Researcher: The target is Immunity protein 26 from Pseudomonadota, possibly one domain of it: MNGARVTKNGSSRRQAPRAGDVFAIPLRARGYGFGRLLYLDGRWRLAEFFACFRKTPEFSNDILEAHRAMPVHNIVTLPIESGDWPVVARNTDVSSIDLESLKFYRGLKGARSSVELNGTSEAITEQAAANMASSMPQFPEYISDVLFEKLDELGITNAD

The starting minibinder is: MDFDQFEVDEDSIESMFEYLEYKAKDPGFNLESEIKYASKYIKKGSIEEVAKEAKEAFKDYIE

The predicted pose of the binder on its target:
Amino acid sequence: MNGARVTKNGSSRRQAPRAGDVFAIPLRARGYGFGRLLYLDGRWRLAEFFACFRKTPEFSNDILEAHRAMPVHNIVTLPIESGDWPVVARNTDVSSIDLESLKFYRGLKGARSSVELNGTSEAITEQAAANMASSMPQFPEYISDVLFEKLDELGITNAD
Amino acid sequence: MDFDQFEVDEDSIESMFEYLEYKAKDPGFNLESEIKYASKYIKKGSIEEVAKEAKEAFKDYIE
């Protein structure tokens, strides 16, 4: 199975996603959420997501001070690469984040395991898995939907 | 710089299944439409296999 490089033209030339990149996610044509890439190695493309909603895709440092809206997720980075989720800041400091403590679930309902970045795995209950994101890369529509849902639960996605 | 979609067929199948299970909660769920949309995130060499496995696993949504 071959990996493919995707390059886009012009001002749309793709840029490699990097740890420390902050990106904006257009949500429901109402504004933007924000995430940050934490770790990229092989299939792992981990991002955190801020409890923050803005009308424009502009970076400000207070975004980084927001609480997190959801657990760290493994994501498909294609929309970051294409610019659909524009990078709005680079080289932010992610060194304080304890990546080794992150756990993700794998498997289908009824047969779940936990997985860590170092490959450690063990069987877990559905209750334990409910507190984890999947170890599989998540598609952009899922990420957008879940992020908007969490922000909406926090009452910060008002049209007003 | 190295820009890749999903690398392995097994991961792609699992990611597709998790996505479809999520989308199946929607009242207007259409299996073939959702597979078509999500296939843009799958390596081209894997799309047929992923689609075949997804249609089989979610066959109750095909009339």
């Amino acid at each position: 199975m071959n990996g493919a490089r995707v390059t886009k033209n012009g001002s749309s030339r793709r840029q490699a996603p990097r740890a420390g990149d902050v990106f904006a996610i257009p949500l429901r044509a109402r504004g933007y959420g924000f995430g940050r890439l934490l770790y990229l190695d092989g299939r792992w493309r981990l991002a955190e997501f801020f409890a923050c909603f803005r009308k424009t895709p502009e970076f400000s440092n207070d975004i980084l001070e927001a609480h997190r809206a959801m657990p760290v997720h493994n994501i498909v980075t294609l929309p970051i690469e294409s610019g659909d989720w524009p990078v709005v800041a680079r080289n932010t400091d992610v060194s304080s984040i304890d990546l080794e403590s992150l756990k993700f679930y794998r498997g289908l309902k009824g047969a779940r395991s936990s997985v860590e970045l170092n490959g450690t795995s063990e069987a877990i209950t559905e209750q334990a898995a409910a507190n984890m994101a999947s170890s599989m890369p998540q598609f952009p529509e899922y990420i957008s939907d879940v992020l908007f849902e969490k922000l909406d639960e926090l009452g910060i996605t008002n049209a007003d | 710089m190295d820009f890749d979609q999903f690398e392995v067929d097994e991961d792609s199948i699992e990611s597709m299944f998790e996505y479809l299970e999520y989308k199946a909660k929607d009242p207007g769920f259409n299996l073939e439409s959702e597979i078509k949309y999500a296939s843009k995130y799958i390596k081209k060499g894997s799309i047929e296999e992923v689609a075949k496995e997804a249609k089989e696993a979610f066959k109750d949504y095909i009339e």

Modeller: Every structure and effect on binding here comes from computation, not experiment.

Researcher: Take the binder's Tyr19 to Gln and Ile42 to Val. Tyr19 lies against the target's Phe139 and hydrogen-bonds to Glu141; Ile42 grazes Phe139. Does this design retain, exceed or fall short of the starting binding?

Modeller: It is predicted to fall far short, with no reliable bound arrangement. Losing the ring against Phe139 is a plausible cause, though the substitutions can't be separated. The starting design remains the reference.

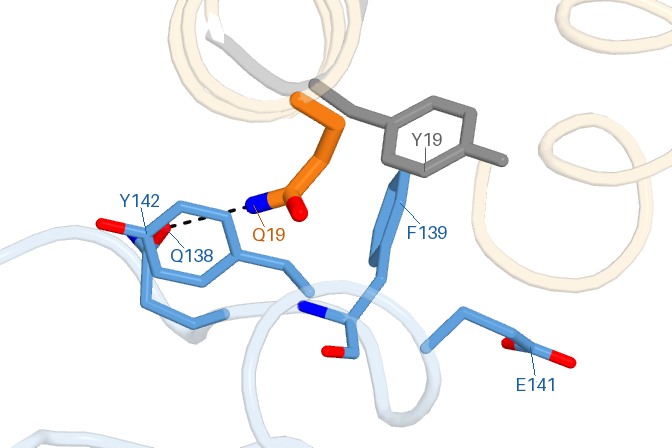
Tyr19 to Gln near the target's Phe139 and Glu141, with the old side chain gray, the new one orange and target residues blue. In every panel, a dashed line is a polar contact in that particular model; only those that persist from model to model count as bonds in the text.

Researcher: Is Asp4 to Tyr tolerated? This binder loop residue only brushes the target's Glu81.

Modeller: No, predicted affinity drops. The tyrosine finds no lasting partner, and the contacts don't explain the loss.

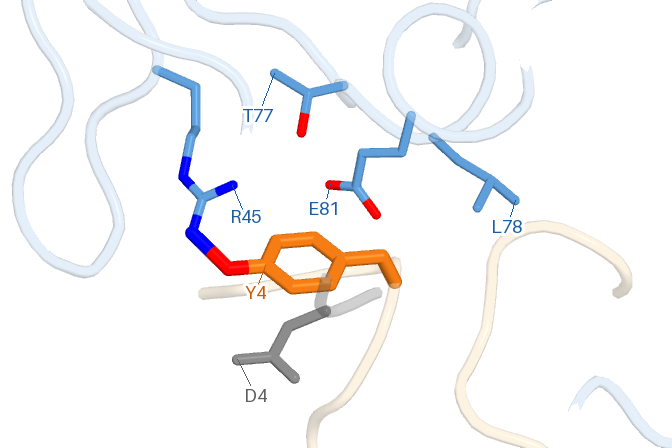
Asp4 to Tyr near the target's Arg45 and Glu81, with the old binder overlaid on the new pose.

Researcher: Consider Phe3 to Glu with Tyr22 to Phe. Phe3 rests on the target's Glu81, while Tyr22, in the binder's first helix, contacts Tyr142 and hydrogen-bonds to Asp145. Do they raise, lower or preserve binding?

Modeller: They lower predicted binding sharply, leaving no trustworthy pose. Glu3 may repel Glu81, and Phe22 lacks the hydroxyl for Asp145; either could matter.

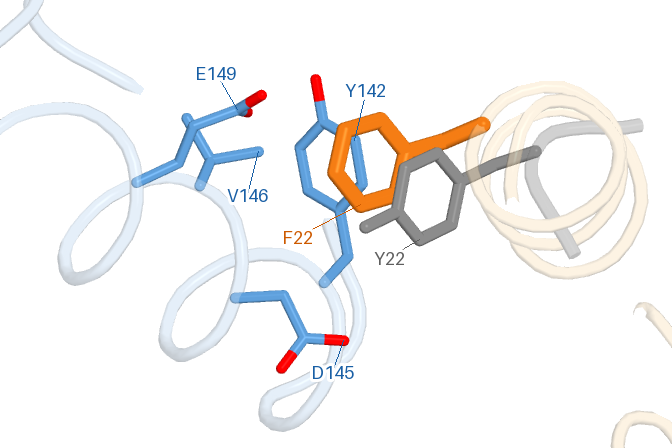
Tyr22 to Phe near the target's Tyr142 and Asp145.

Researcher: Could Lys43 to His weaken the interaction? That binder loop lysine makes no consistent target contact.

Modeller: Unlikely; predicted binding stays similar. The histidine finds no partner either, which probably explains the indifference, although the pose shifts and the binder's Tyr37 meets Glu141. The reference keeps lysine.

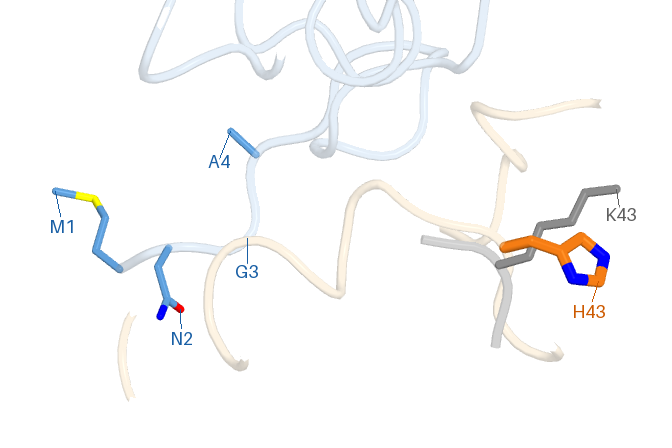
Lys43 to His, shown with the target's Met1, Asn2, Gly3 and Ala4.

Researcher: How does Ile42 to Tyr, at the binder's glancing contact with Phe139, affect the bound state?

Modeller: The modelled bound state is destabilised. Tyr42 settles against Phe139, but the binder shifts, and the target's Glu141 trades its bonds with Tyr19 and Lys23 for hydrogen bonds with Tyr37 and Tyr41. The bulkier side chain seems to force a less favorable fit.

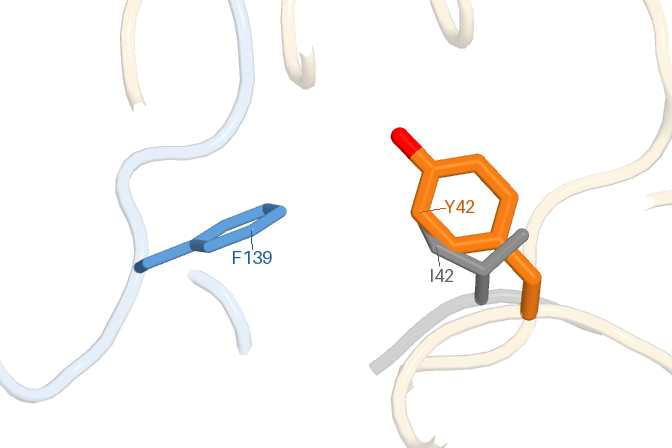
Ile42 to Tyr beside the target's Phe139.

Researcher: Is Gln5 to Asn with Asp9 to Gly likely to strengthen binding? Neither binder residue holds a target contact.

Modeller: No, the prediction is roughly neutral, and neither is kept. The replacements also stay unengaged, presumably why little changes, though the binder's Asp4 drifts near the similarly charged Glu81.

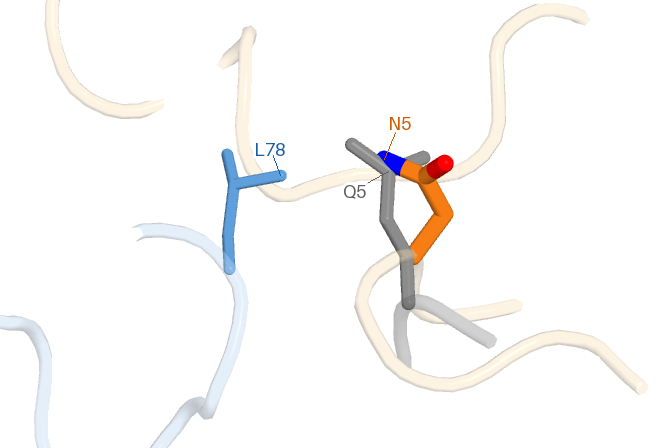
Gln5 to Asn near the target's Leu78.

Researcher: The binder's Ser15 hydrogen-bonds to the backbone of the target's Pro137 and touches Phe139. How does Ser15 to Arg compare with the reference?

Modeller: Its predicted binding falls far short, without a credible pose. A long, charged side chain probably can't fit where the helix runs so close to this target loop.

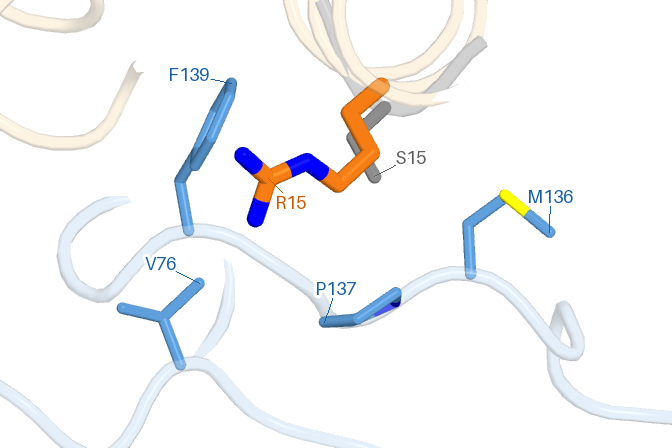
Ser15 to Arg among the target's Val76, Met136, Pro137 and Phe139.

Researcher: Is Tyr19 to Phe tolerated, given the tyrosine's contact with Phe139 and hydrogen bond to Glu141?

Modeller: Yes, and predicted affinity improves, making this the reference. Phe19 lies against both residues, while the binder's Tyr37 now contacts Glu141 and hydrogen-bonds to its backbone. Apparently the ring matters here and the hydroxyl is dispensable.

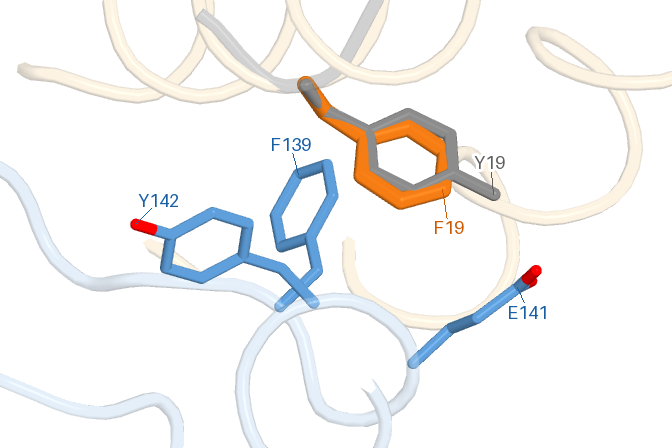
Tyr19 to Phe beside the target's Phe139, Glu141 and Tyr142.

Researcher: Consider Glu34 to Leu with Tyr41 to Ser, in the binder's second helix. Glu34 sits near the negative Glu141; Tyr41 covers the target's Val76, Leu78, Phe139 and Pro140. What happens to binding?

Modeller: Predicted binding drops steeply, and no dependable pose emerges. Serine can't cover that hydrophobic patch, which probably outweighs any relief of repulsion, although Leu34 may share the blame.

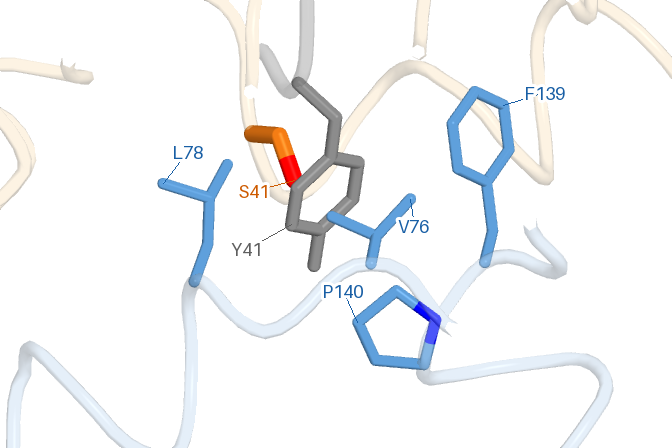
Tyr41 to Ser by the target's Val76, Leu78, Phe139 and Pro140.

Researcher: Could Glu14 to Ala weaken the interaction? This binder glutamate forms a salt bridge with the target's Arg106 and leans on Met136.

Modeller: Yes, it is predicted to weaken it. Alanine still touches Met136, so the missing charge pair is the likely cost.

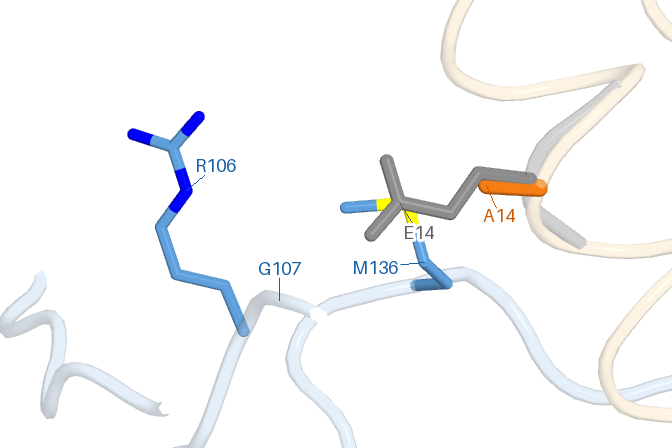
Glu14 to Ala near the target's Arg106 and Met136.

Researcher: What do Phe6 to Met and Lys23 to Leu do to the bound state? In the reference, Phe6 skims the target's Val76 and Lys23 pairs with Glu141.

Modeller: It is strongly destabilised in the prediction, with no convincing placement. Leucine can't replace the salt bridge, and methionine may support the binder's loop less well than a ring. Their shares are unknown.

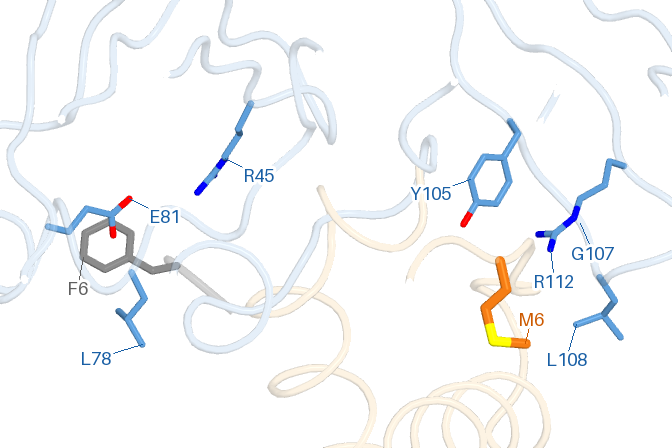
Phe6 to Met near the target's Arg45, Leu78 and Tyr105, with the variant overlaid on the earlier pose.

Researcher: Is Phe17 to Asp likely to strengthen binding? This binder phenylalanine rests on the target's Leu108.

Modeller: No, predicted binding is much weaker and the pose uncertain. A charge suits leucine poorly, and losing the ring might also unsettle the binder's own fold.

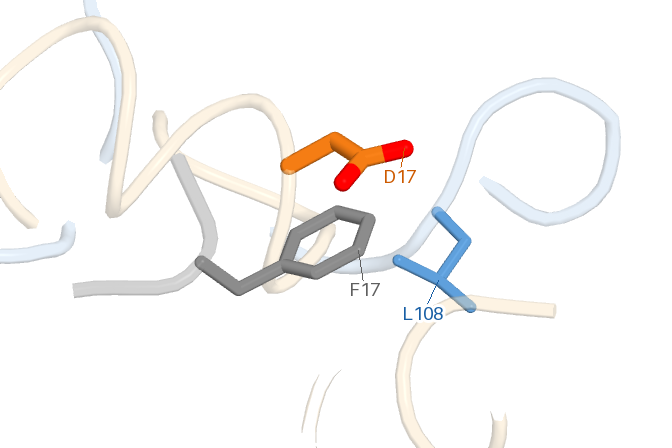
Phe17 to Asp near the target's Leu108, with the variant overlaid on the earlier pose.

Researcher: Does Phe19 to Trp, against the target's Phe139 and Glu141, retain, exceed or fall short of the reference's binding?

Modeller: It roughly retains predicted binding. Tryptophan keeps those contacts and reaches Tyr142, while the binder's Glu34 no longer sits close to Glu141. A larger ring seems to fit without helping, so Phe19 stays.

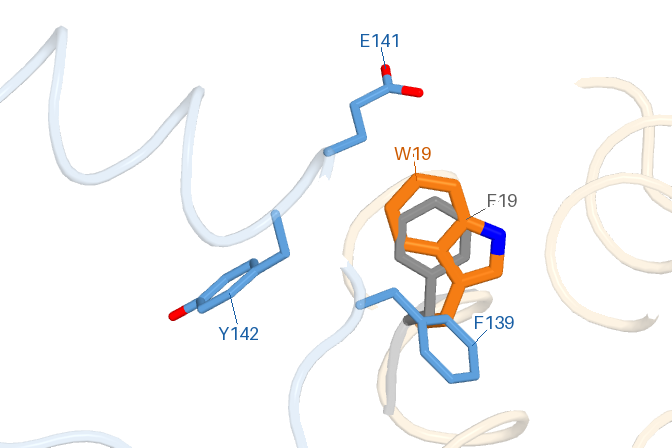
Phe19 to Trp beside the target's Phe139, Glu141 and Tyr142.

Researcher: Is Glu7 to Val tolerated? This binder loop glutamate has no regular target partner.

Modeller: Yes, predicted affinity rises, and this becomes the reference. Val7 nestles against Pro137 and Phe139, plausibly covering nonpolar surface that suited glutamate poorly. Nearby, the binder's Gln5 reaches Glu81 and Val8 meets Arg43. Its Asp11 gains Pro137 but loses packing against Arg43 and a salt bridge with Arg106.

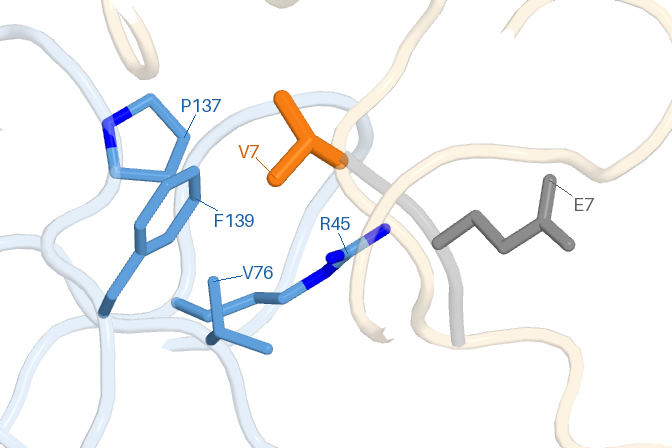
Glu7 to Val near the target's Pro137 and Phe139, with the old binder overlaid on the new pose.

Researcher: Consider Ser15 to Ala with Ala38 to Met. Both binder residues touch Phe139, and the serine bonds to Pro137's backbone. Is binding raised, lowered or preserved?

Modeller: Lowered, the prediction says. Ala15 contacts Met136 instead, and Met38 stays on Phe139. The binder's Phe6, Asp11 and Glu14 gain contacts, but Val7 loses Phe139, Val8 loses Arg43 and Gln5 loses Glu81. Methionine may crowd the Phe139 site, though its effect isn't isolated.

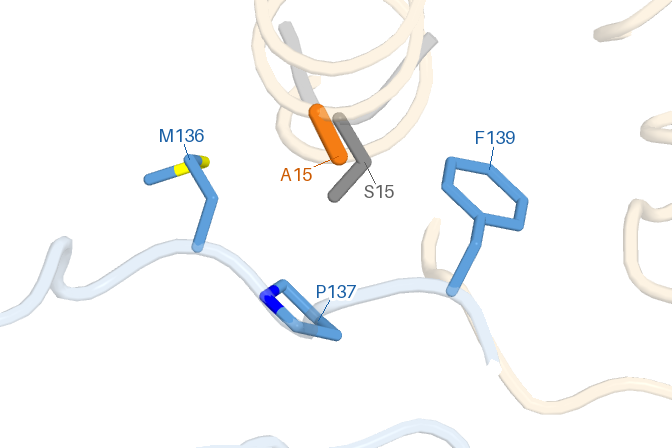
Ser15 to Ala near the target's Met136, Pro137 and Phe139.

Researcher: Could Val8 to Pro with Ser15 to Ala weaken the interaction? Val8 rests on the target's Arg43, and Ser15 still engages Pro137 and Phe139.

Modeller: Unlikely; it is predicted to strengthen it, and both are kept. Pro8 lies against Arg43 and Arg45, and Ala15 against Met136 and Phe139. The binder's Phe3 gains Pro17 and Thr77, and Gln5 forms a backbone-to-backbone hydrogen bond with Leu78. Proline may steady the loop, but neither substitution can claim the gain alone. Evidently the serine's hydrogen bond isn't essential.

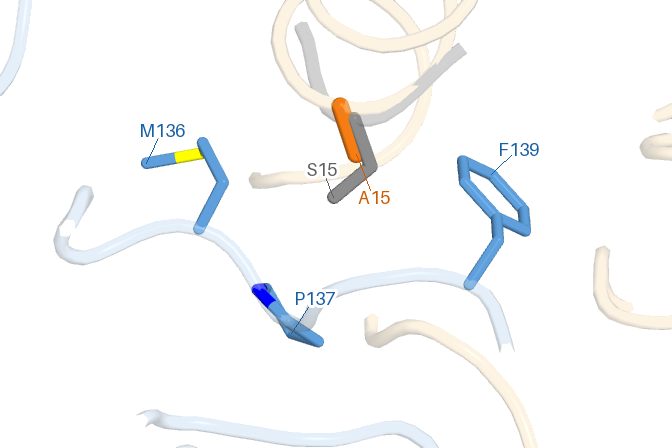
Ser15 to Ala, in the design with Pro8, near the target's Met136, Pro137 and Phe139.

Researcher: Which design is best overall?

Modeller: That one, carrying Glu7 to Val, Val8 to Pro, Ser15 to Ala and Tyr19 to Phe. It has a confidently modelled interface and far better predicted binding than the start: MDFDQFVPDEDSIEAMFEFLEYKAKDPGFNLESEIKYASKYIKKGSIEEVAKEAKEAFKDYIE

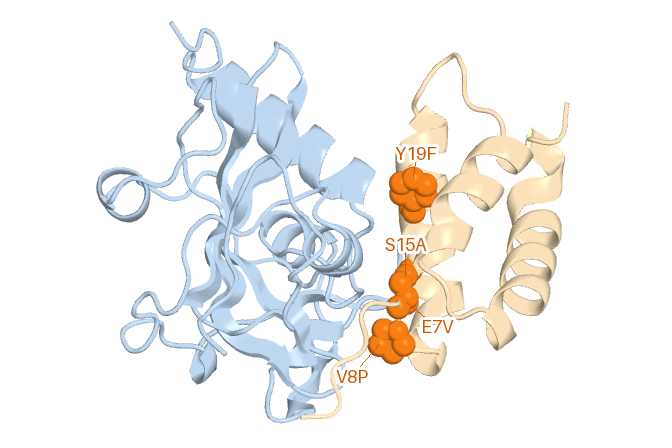
The final complex, with the target pale blue, the binder pale orange and side chains that differ from the start as orange spheres.

Researcher: What does this target want from a binder?

Modeller: The predictions favor nonpolar cover around the target's Phe139: valine at binder position 7, small residues at 15 and 38, phenylalanine or tryptophan at 19, and Tyr41 extending over Val76, Leu78 and Pro140. Proline at 8, together with Ala15, suits a loop lying along Arg43 and Arg45.

Around that patch, they favor complementary polar groups: the binder's Glu14 with Arg106, Asp11 with Arg43, Glu18 with Ser134 and Gln138, Tyr22 with Asp145, and Lys23 with Glu141. Of these, only Glu14 is tested alone.

They disfavor arginine at 15, aspartate at 17, and tyrosine at 4 or 42. Paired substitutions also caution, less firmly, against enlarging Ala38 or removing the rings at 3, 6, 19 and 41.